Designing a minibinder against an HTH hxlR-type domain-containing protein

The target is an HTH hxlR-type domain-containing protein.

Target sequence: MTADQSFLADCRARLAFDLLANTWNAVVIWALRHGPERPGALRERIGGISPKVLTETLRRLEFNGLVDRRAHPGSPPRVDYALTDLGHSLLPAIEAFGTWAFEHGDEVMAAQERASGD

Starting binder sequence: SDMEEILFLMEPLAGLMVIQANSIAAQVKDKELKKELKEHVENAKETLEFAKEVMRKYVEEGDSSKIPELVKRLEELEERREELLRKVAELQ

Predicted complex (target, then binder):
């Protein structure tokens, strides 16, 4: 019983929510679910996300241990990104979070409207 | 399809931005910041409705022409959210 309260107050639990609440963290992790991708391919898969936002997101995900940047020899060198094992472990959480929000987000917004508008 | 799944994720993320911004606006006492947060909520609501329309057109009509605009709006919303969260943190 106390574990559930302790979990919700835990700084680690808050970190997980912060990671998932960022739009691009979740979208980029999801776009990488099937294997490594080059930045150009990611931009196409994510509907033309800007290079700036994609680069910033990949840097954050790399900093948090969720993706690896991989440089391959060549002229010019080729770079791709892949989910780490930790990044792969987050995919079920992203799917569940997205599904819940899709199914119930309107209910939450309606409750907020009642609290503020009535 | 892969694009459909990505759009399917984008829509609820826009909804969560509305929910978060409303929750923060209700707690903030600074009058100017509260006004900025309420404006952000309205922009997020408009973007959510646009996301629903983009998803509907893609699923029902195969029309992907508005996806880049949705992505751009989501980029702007996320940047603004981060800016507003920094302002809120400065009040602590």
């Amino acid at each position: 019983m106390t574990a559930d309260q302790s979990f919700l107050a835990d700084c680690r639990a808050r970190l997980a929510f912060d990671l998932l609440a960022n739009t691009w963290n979740a979208v980029v992790i999801w776009a990488l679910r099937h294997g490594p991708e080059r930045p150009g391919a990611l931009r196409e898969r994510i509907g033309g996300i800007s290079p700036k936002v994609l680069t910033e997101t990949l840097r954050r995900l790399e900093f948090n241990g969720l993706v690896d940047r991989r440089a391959h020899p060549g002229s010019p060198p080729r770079v791709d990104y892949a989910l780490t094992d930790l990044g792969h472990s987050l995919l079920p959480a992203i799917e569940a979070f997205g599904t819940w929000a899709f199914e119930h987000g309107d209910e939450v917004m309606a409750a907020q409207e009642r609290a503020s508008g009535d | 399809s892969d694009m459909e799944e990505i759009l399917f994720l984008m829509e609820p993320l826009a909804g969560l931005m509305v929910i978060q911004a409303n929750s923060i606006a209700a707690q903030v006492k600074d009058k100017e910041l509260k006004k900025e947060l309420k404006e952000h909520v309205e922009n997020a609501k408009e973007t959510l409705e646009f996301a629903k329309e983009v998803m509907r057109k893609y699923v029902e009509e195969g029309d992907s022409s508005k996806i880049p605009e949705l992505v751009k709006r989501l980029e702007e919303l996320e940047e603004r959210r981060e800016e507003l969260l920094r302002k809120v943190a400065e009040l602590q």

All structures and outcomes described here are computed predictions, and none has been measured in an experiment.

Round 1. What does L48Y/L77A do to the starting binder? Prediction: The pair is predicted to be beneficial and gives the current lead. In binder helix 2, Leu48 rests against target Met109; Tyr48 keeps that contact and adds a hydrogen bond to target Asp106, which a leucine side chain cannot make. Position 77, in helix 3, has no stable target contact as leucine or alanine. The changes arrive together, so neither can take the credit alone.

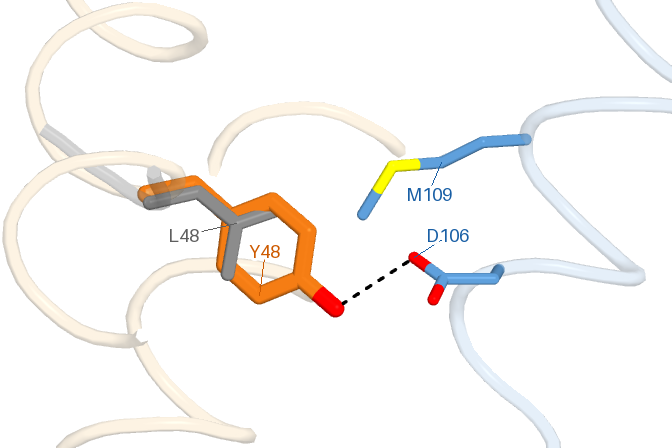
L48Y beside target Asp106 and Met109, with the old side chain in gray, the new one in orange and target residues in blue. In every panel, a dashed line is a polar contact in that particular model; the text counts only contacts that most of the models share.

Round 2. How does M3N/N22Y, in binder helix 1, compare with the current lead? Prediction: It scores far below the lead and is dropped. Position 3 only grazes target Glu44 and Arg45 either way. Binder Asn22 hydrogen-bonds to target Gln112, whereas Tyr22 lies against Gln112 and bonds to target Glu113. Elsewhere, binder Asp2 loses its salt bridge to target Arg33, and binder Phe8 and Met10 leave target Phe102 and Trp24, respectively. These scattered losses suggest that the whole helix sits less well.

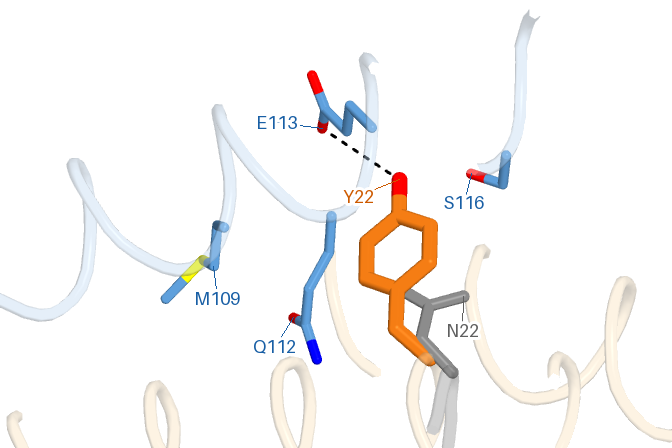
N22Y with target Met109, Gln112, Glu113 and Ser116.

Round 3. What follows from P12V, in the middle of binder helix 1? Prediction: It outperforms the current lead in silico and is carried forward. Pro12 touches target Gly98, Ala101 and Phe102, and Val12 keeps Gly98 and Phe102. Binder Phe8 and Ile67 gain contact with target Gly98 and Gly47, respectively, while some other contacts fade. Valine restores the backbone NH that proline lacks, so a more regular helix with a compact nonpolar side chain may explain the gain.

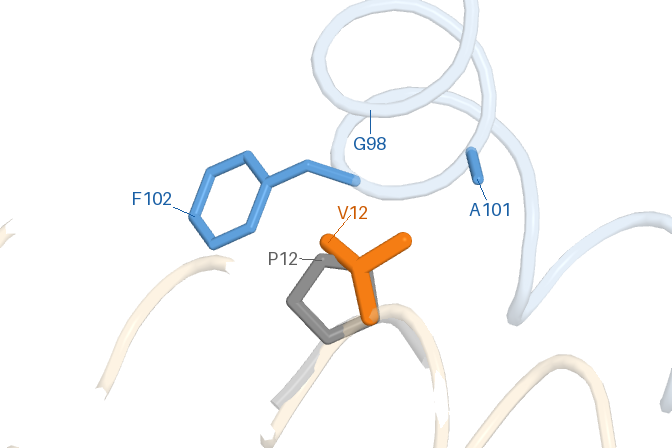
P12V with target Gly98, Ala101 and Phe102.

Round 4. Does E42K/E90A, in binder helices 2 and 3, make a difference? Prediction: The pair is predicted to be neutral, and the lead stands. Neither position has a lasting target contact before or after, which may be why making the binder less negative here matters little.

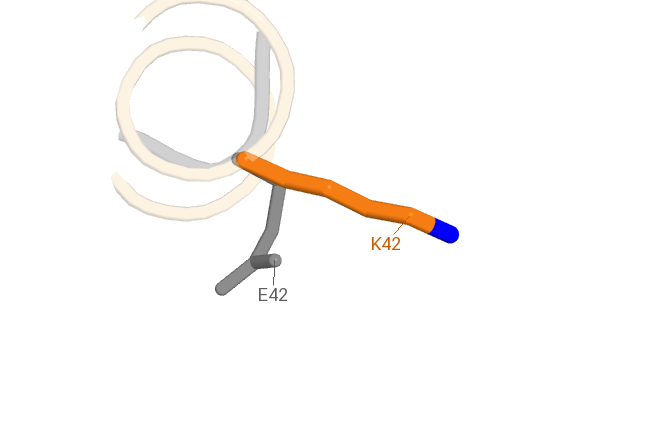
E42K, with no target residue near enough to draw.

Round 5. What is the effect of T47V, in binder helix 2? Prediction: It scores about level with the current lead and is not kept. Valine replaces threonine's hydroxyl with a methyl group while preserving the branched shape, and neither residue engages the target consistently.

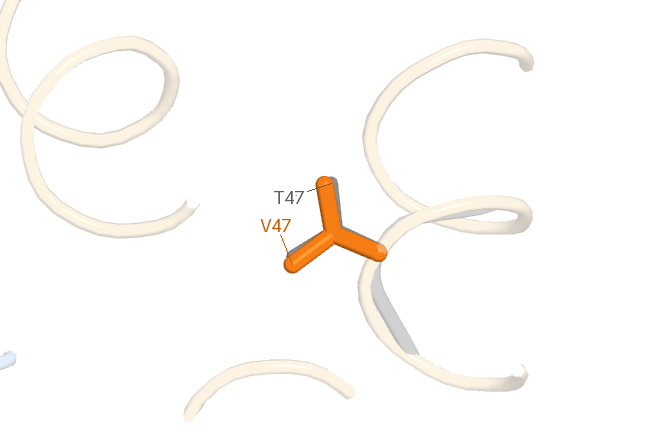
T47V, with no target residue within drawing range.

Round 6. How does the binder fare with E11V/L13G/V41A? Prediction: This design scores above the current lead and replaces it. In helix 1, Glu11 only brushes target Phe102, while Val11 settles against the ring, a reasonable match for a nonpolar side chain. Gly13 gives up most of Leu13's contact with target Thr23, and position 41, in helix 2, has no stable contact either way. Binder Ile6, Phe8 and Lys45 gain target Ile46, Thr99 and Met109, respectively, although binder Met10 leaves target Val27 and binder Asn22 leaves target Gln112. Removing leucine's bulk may let the helix reseat, but no single change is isolated.

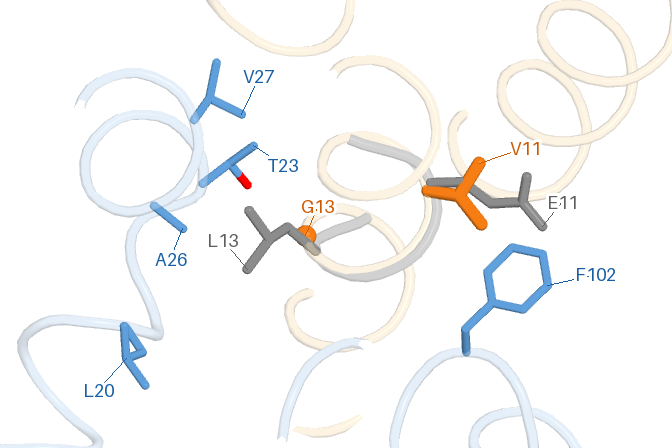
L13G and E11V with target Leu20, Thr23, Ala26, Val27 and Phe102.

Round 7. What happens with G15L, in binder helix 1? Prediction: It is expected neither to help nor to hurt, so Gly15 stays. Glycine hardly reaches target Met109, whereas leucine fits against target Ala101, Gly105 and Met109. Meanwhile, the contacts that binder Ile6, Phe8 and Lys45 gained in round 6 disappear. Packing added in one place seems to be offset in others.

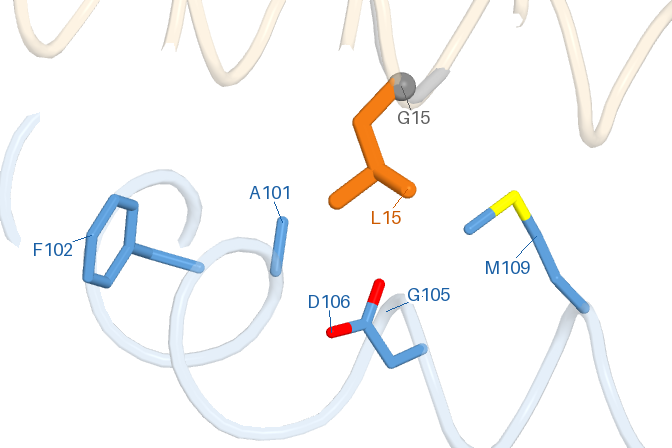
G15L with target Ala101, Phe102, Gly105, Asp106 and Met109.

Round 8. Where does Q20E, in binder helix 1, place the design? Prediction: It scores about the same as the current lead, which is retained. Neither glutamine nor glutamate holds a target contact, so the new charge has no evident partner there. Binder Phe8 loses touch with target Thr99 at no apparent cost.

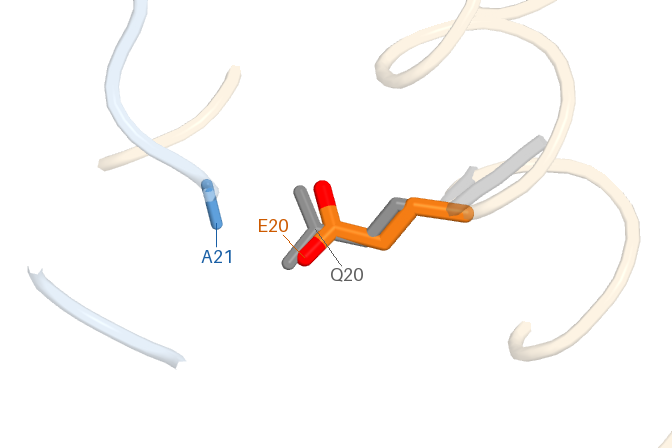
Q20E with target Ala21.

Round 9. What comes of V12Y/E78F? Prediction: The pair underperforms the current lead in silico and is set aside. Unlike Val12, Tyr12 reaches target Phe97 and Ala101 and hydrogen-bonds to the backbone of target Leu20, but it loses Phe102. In helix 3, Phe78 lies against target Asn22 and Trp24 as Glu78 does, yet cannot reproduce the hydrogen bond to Asn22. Binder Glu82 also loses its bond to that asparagine, and binder Met10 leaves target Trp24. The cost could lie in the lost polar pairing, the bulk at position 12, or both.

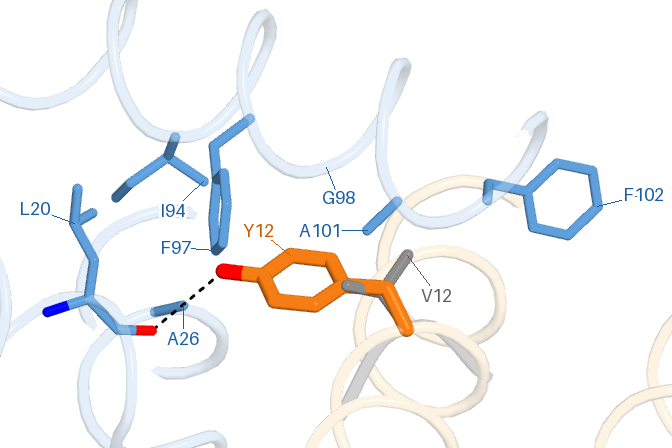
V12Y with target Leu20, Ala26, Ile94, Phe97, Gly98, Ala101 and Phe102.

Round 10. Does A14M, in binder helix 1, alter the outcome? Prediction: The change is predicted to be neutral and is not adopted. Methionine, like alanine, only skims target Thr23, so its length adds no firm contact. Binder Ile6 and Met10 lose target Ile46, and binder Phe8 loses target Thr99, without a clear penalty.

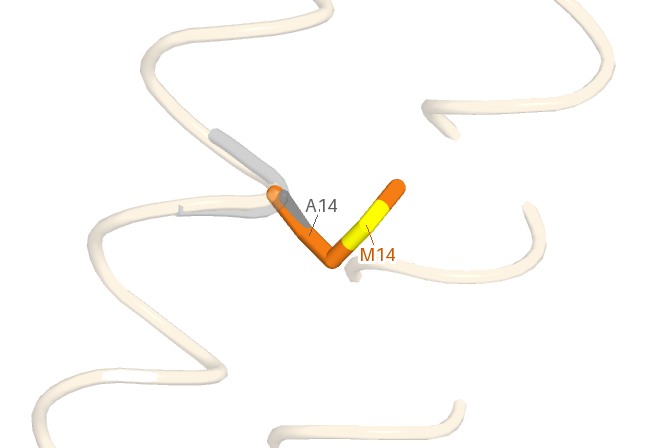
A14M, with no target residue close enough to show.

Round 11. How does G13P/A14E, in the same helix, perform? Prediction: It is predicted to be strongly deleterious, and the lead is unchanged. Pro13 meets target Thr23 more fully than Gly13 does, while Glu14 loses alanine's faint contact there. Binder Asp2, Ile6 and Val11 stop packing against target Arg45, Ile46 and Phe102, respectively. Proline may distort this long interface helix, in keeping with round 3, though the new glutamate could also contribute.

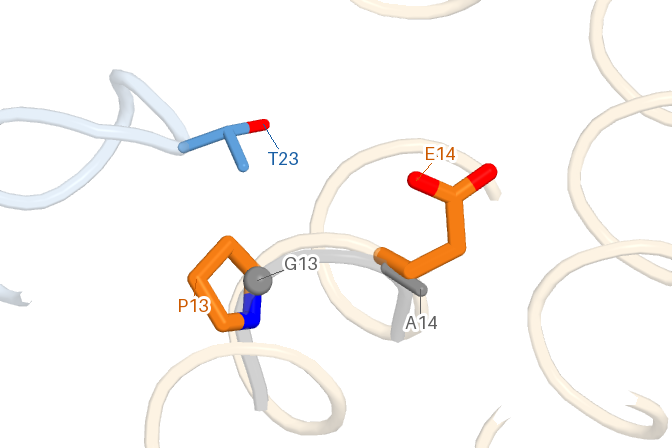
G13P and A14E with target Thr23.

Round 12. What does E5R/K52I do? Prediction: It is expected to hurt and is discarded. In helix 1, Glu5 forms a salt bridge with target Arg33 and a hydrogen bond with target Trp30. Arg5 still leans on Trp30 but trades those bonds for a salt bridge to target Glu95. In helix 2, Ile52 loses Lys52's salt bridge to target Asp106. Binder Ile6 also parts from target Val27 and Ala31. The new charge pair apparently fails to repay the losses, although the two changes cannot be judged separately.

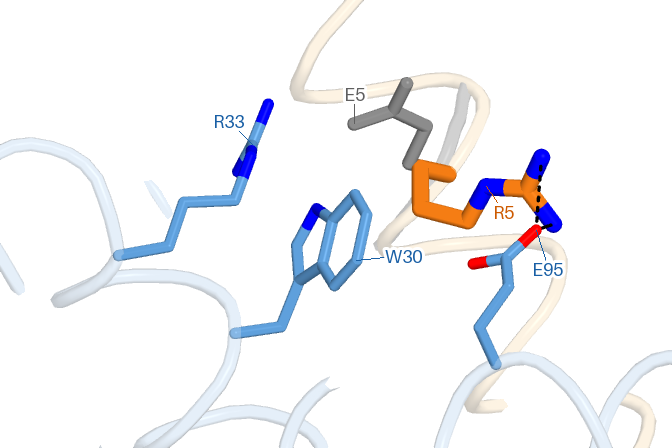
E5R with target Trp30, Arg33 and Glu95.

Round 13. How does Y48N, in binder helix 2, compare? Prediction: It performs on a par with the current lead in silico, and Tyr48 stays. Tyrosine hydrogen-bonds to target Asp106 and lies against both it and Met109, while the shorter asparagine scarcely reaches either. Binder Val12 gains target Ala101 and binder Asn22 regains its bond to target Gln112, which may compensate.

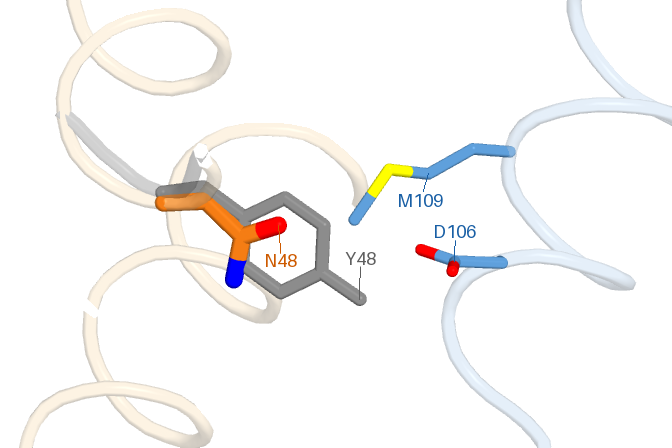
Y48N with target Asp106 and Met109.

Round 14. What about Y48L, which restores the starting residue? Prediction: The reversal is predicted to be neutral and is not carried forward. Leucine keeps tyrosine's contact with target Met109 but lacks the bond to Asp106. Together with round 13, this suggests that the bond is dispensable in the current lead, and it cautions against crediting tyrosine alone for round 1.

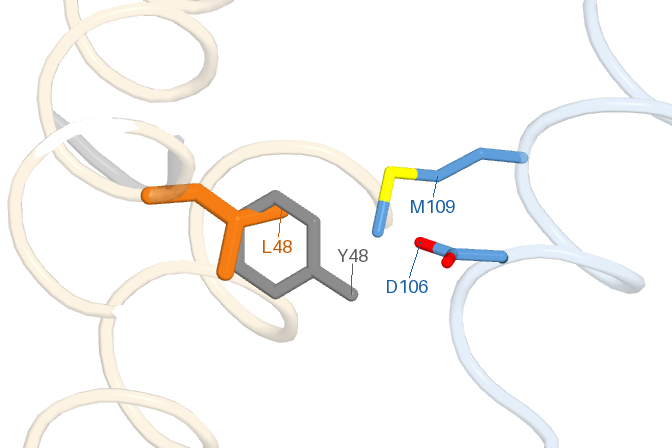
Y48L with target Asp106 and Met109.

Round 15. What results from L74I, in binder helix 3? Prediction: It scores roughly level with the current lead, so Leu74 remains. Both isomers offer a nonpolar surface to target Trp24, which probably makes them interchangeable. Isoleucine also reaches target Thr23, while binder Glu75 loses some packing with target Ser50.

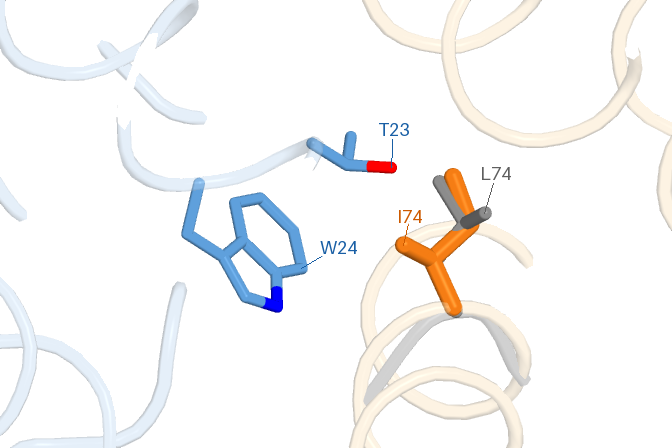
L74I with target Thr23 and Trp24.

Round 16. How does the design respond to M55S/E75H? Prediction: It underperforms the current lead by a wide margin in silico and is dropped. In helix 2, Met55 reaches target Phe102, which the small, polar serine does not. In helix 3, Glu75 hydrogen-bonds to the side chain and backbone of target Ser50 and touches target Trp24 and Val53; histidine retains only Val53. Binder Ile6, Phe8 and Met10 lose contacts too. Weakening separate patches at once may explain the size of the drop, but each change's share is unknown.

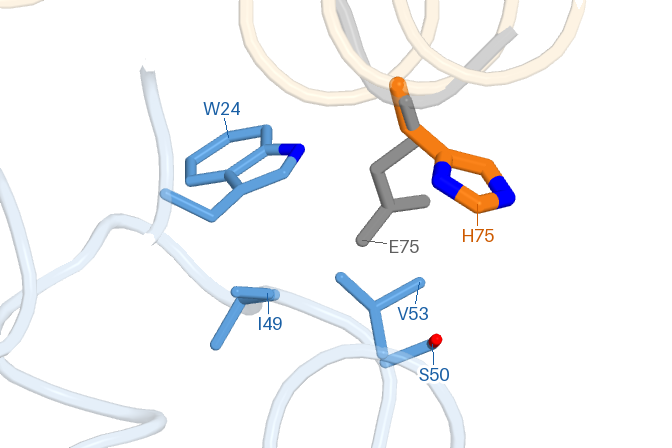
E75H with target Trp24, Ile49, Ser50 and Val53.

Round 17. What is the effect of Q27R, in binder helix 1? Prediction: It is expected to make little difference, and the lead stands. Neither glutamine nor arginine makes a persistent target contact, so the added positive charge appears to go unused.

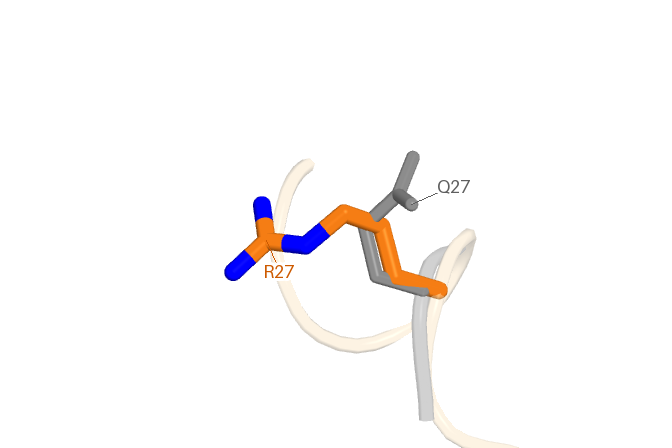
Q27R, with no target residue near enough to appear.

The best design overall carries E11V/P12V/L13G/V41A/L48Y/L77A, from rounds 1, 3 and 6. It scores far above the starting binder, and its interface is predicted with confidence.

Final binder sequence: SDMEEILFLMVVGAGLMVIQANSIAAQVKDKELKKELKEHAENAKETYEFAKEVMRKYVEEGDSSKIPELVKRLEEAEERREELLRKVAELQ

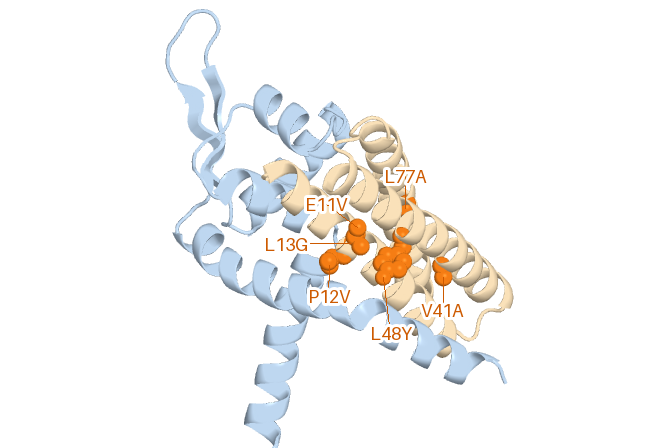
The whole final complex, with the target in pale blue, the binder in pale orange and side chains that differ from the start as orange spheres.

Against this target, the predictions favor a long first helix with a nonpolar face. Binder Ile6, Leu9 and Met10 cover the patch formed by target Trp24, Val27, Trp30, Ala31, Ile46 and Ile94. Binder Phe8 and the compact Val11 and Val12 gather around target Phe102, joined by Met55 from helix 2. Farther along, binder Leu16 meets target Phe97, and Val18 and Ile19 meet target Met109. Many of these positions are never varied, so their roles rest on the modelled structure alone.

Around that face, the predictions favor matched polar partners: acidic residues at binder positions 2 and 5 for target Arg33 and Arg45, lysine at 52 for target Asp106, glutamate at 75 for target Ser50, and glutamates at 78 and 82 for target Asn22, with Glu82 also pairing with target Arg60. Binder position 74 accepts leucine or isoleucine against target Trp24, and position 48 tolerates tyrosine, leucine or asparagine.

The predictions disfavor designs with proline in the middle of helix 1, aromatic residues at binder positions 12, 22 or 78, or changes that strip away the contacts of positions 5, 52, 55 and 75. Apart from proline at 12, these warnings all come from paired changes. Substitutions made only away from the interface are predicted to achieve little, and an added contact is not expected to help reliably when others are lost along with it.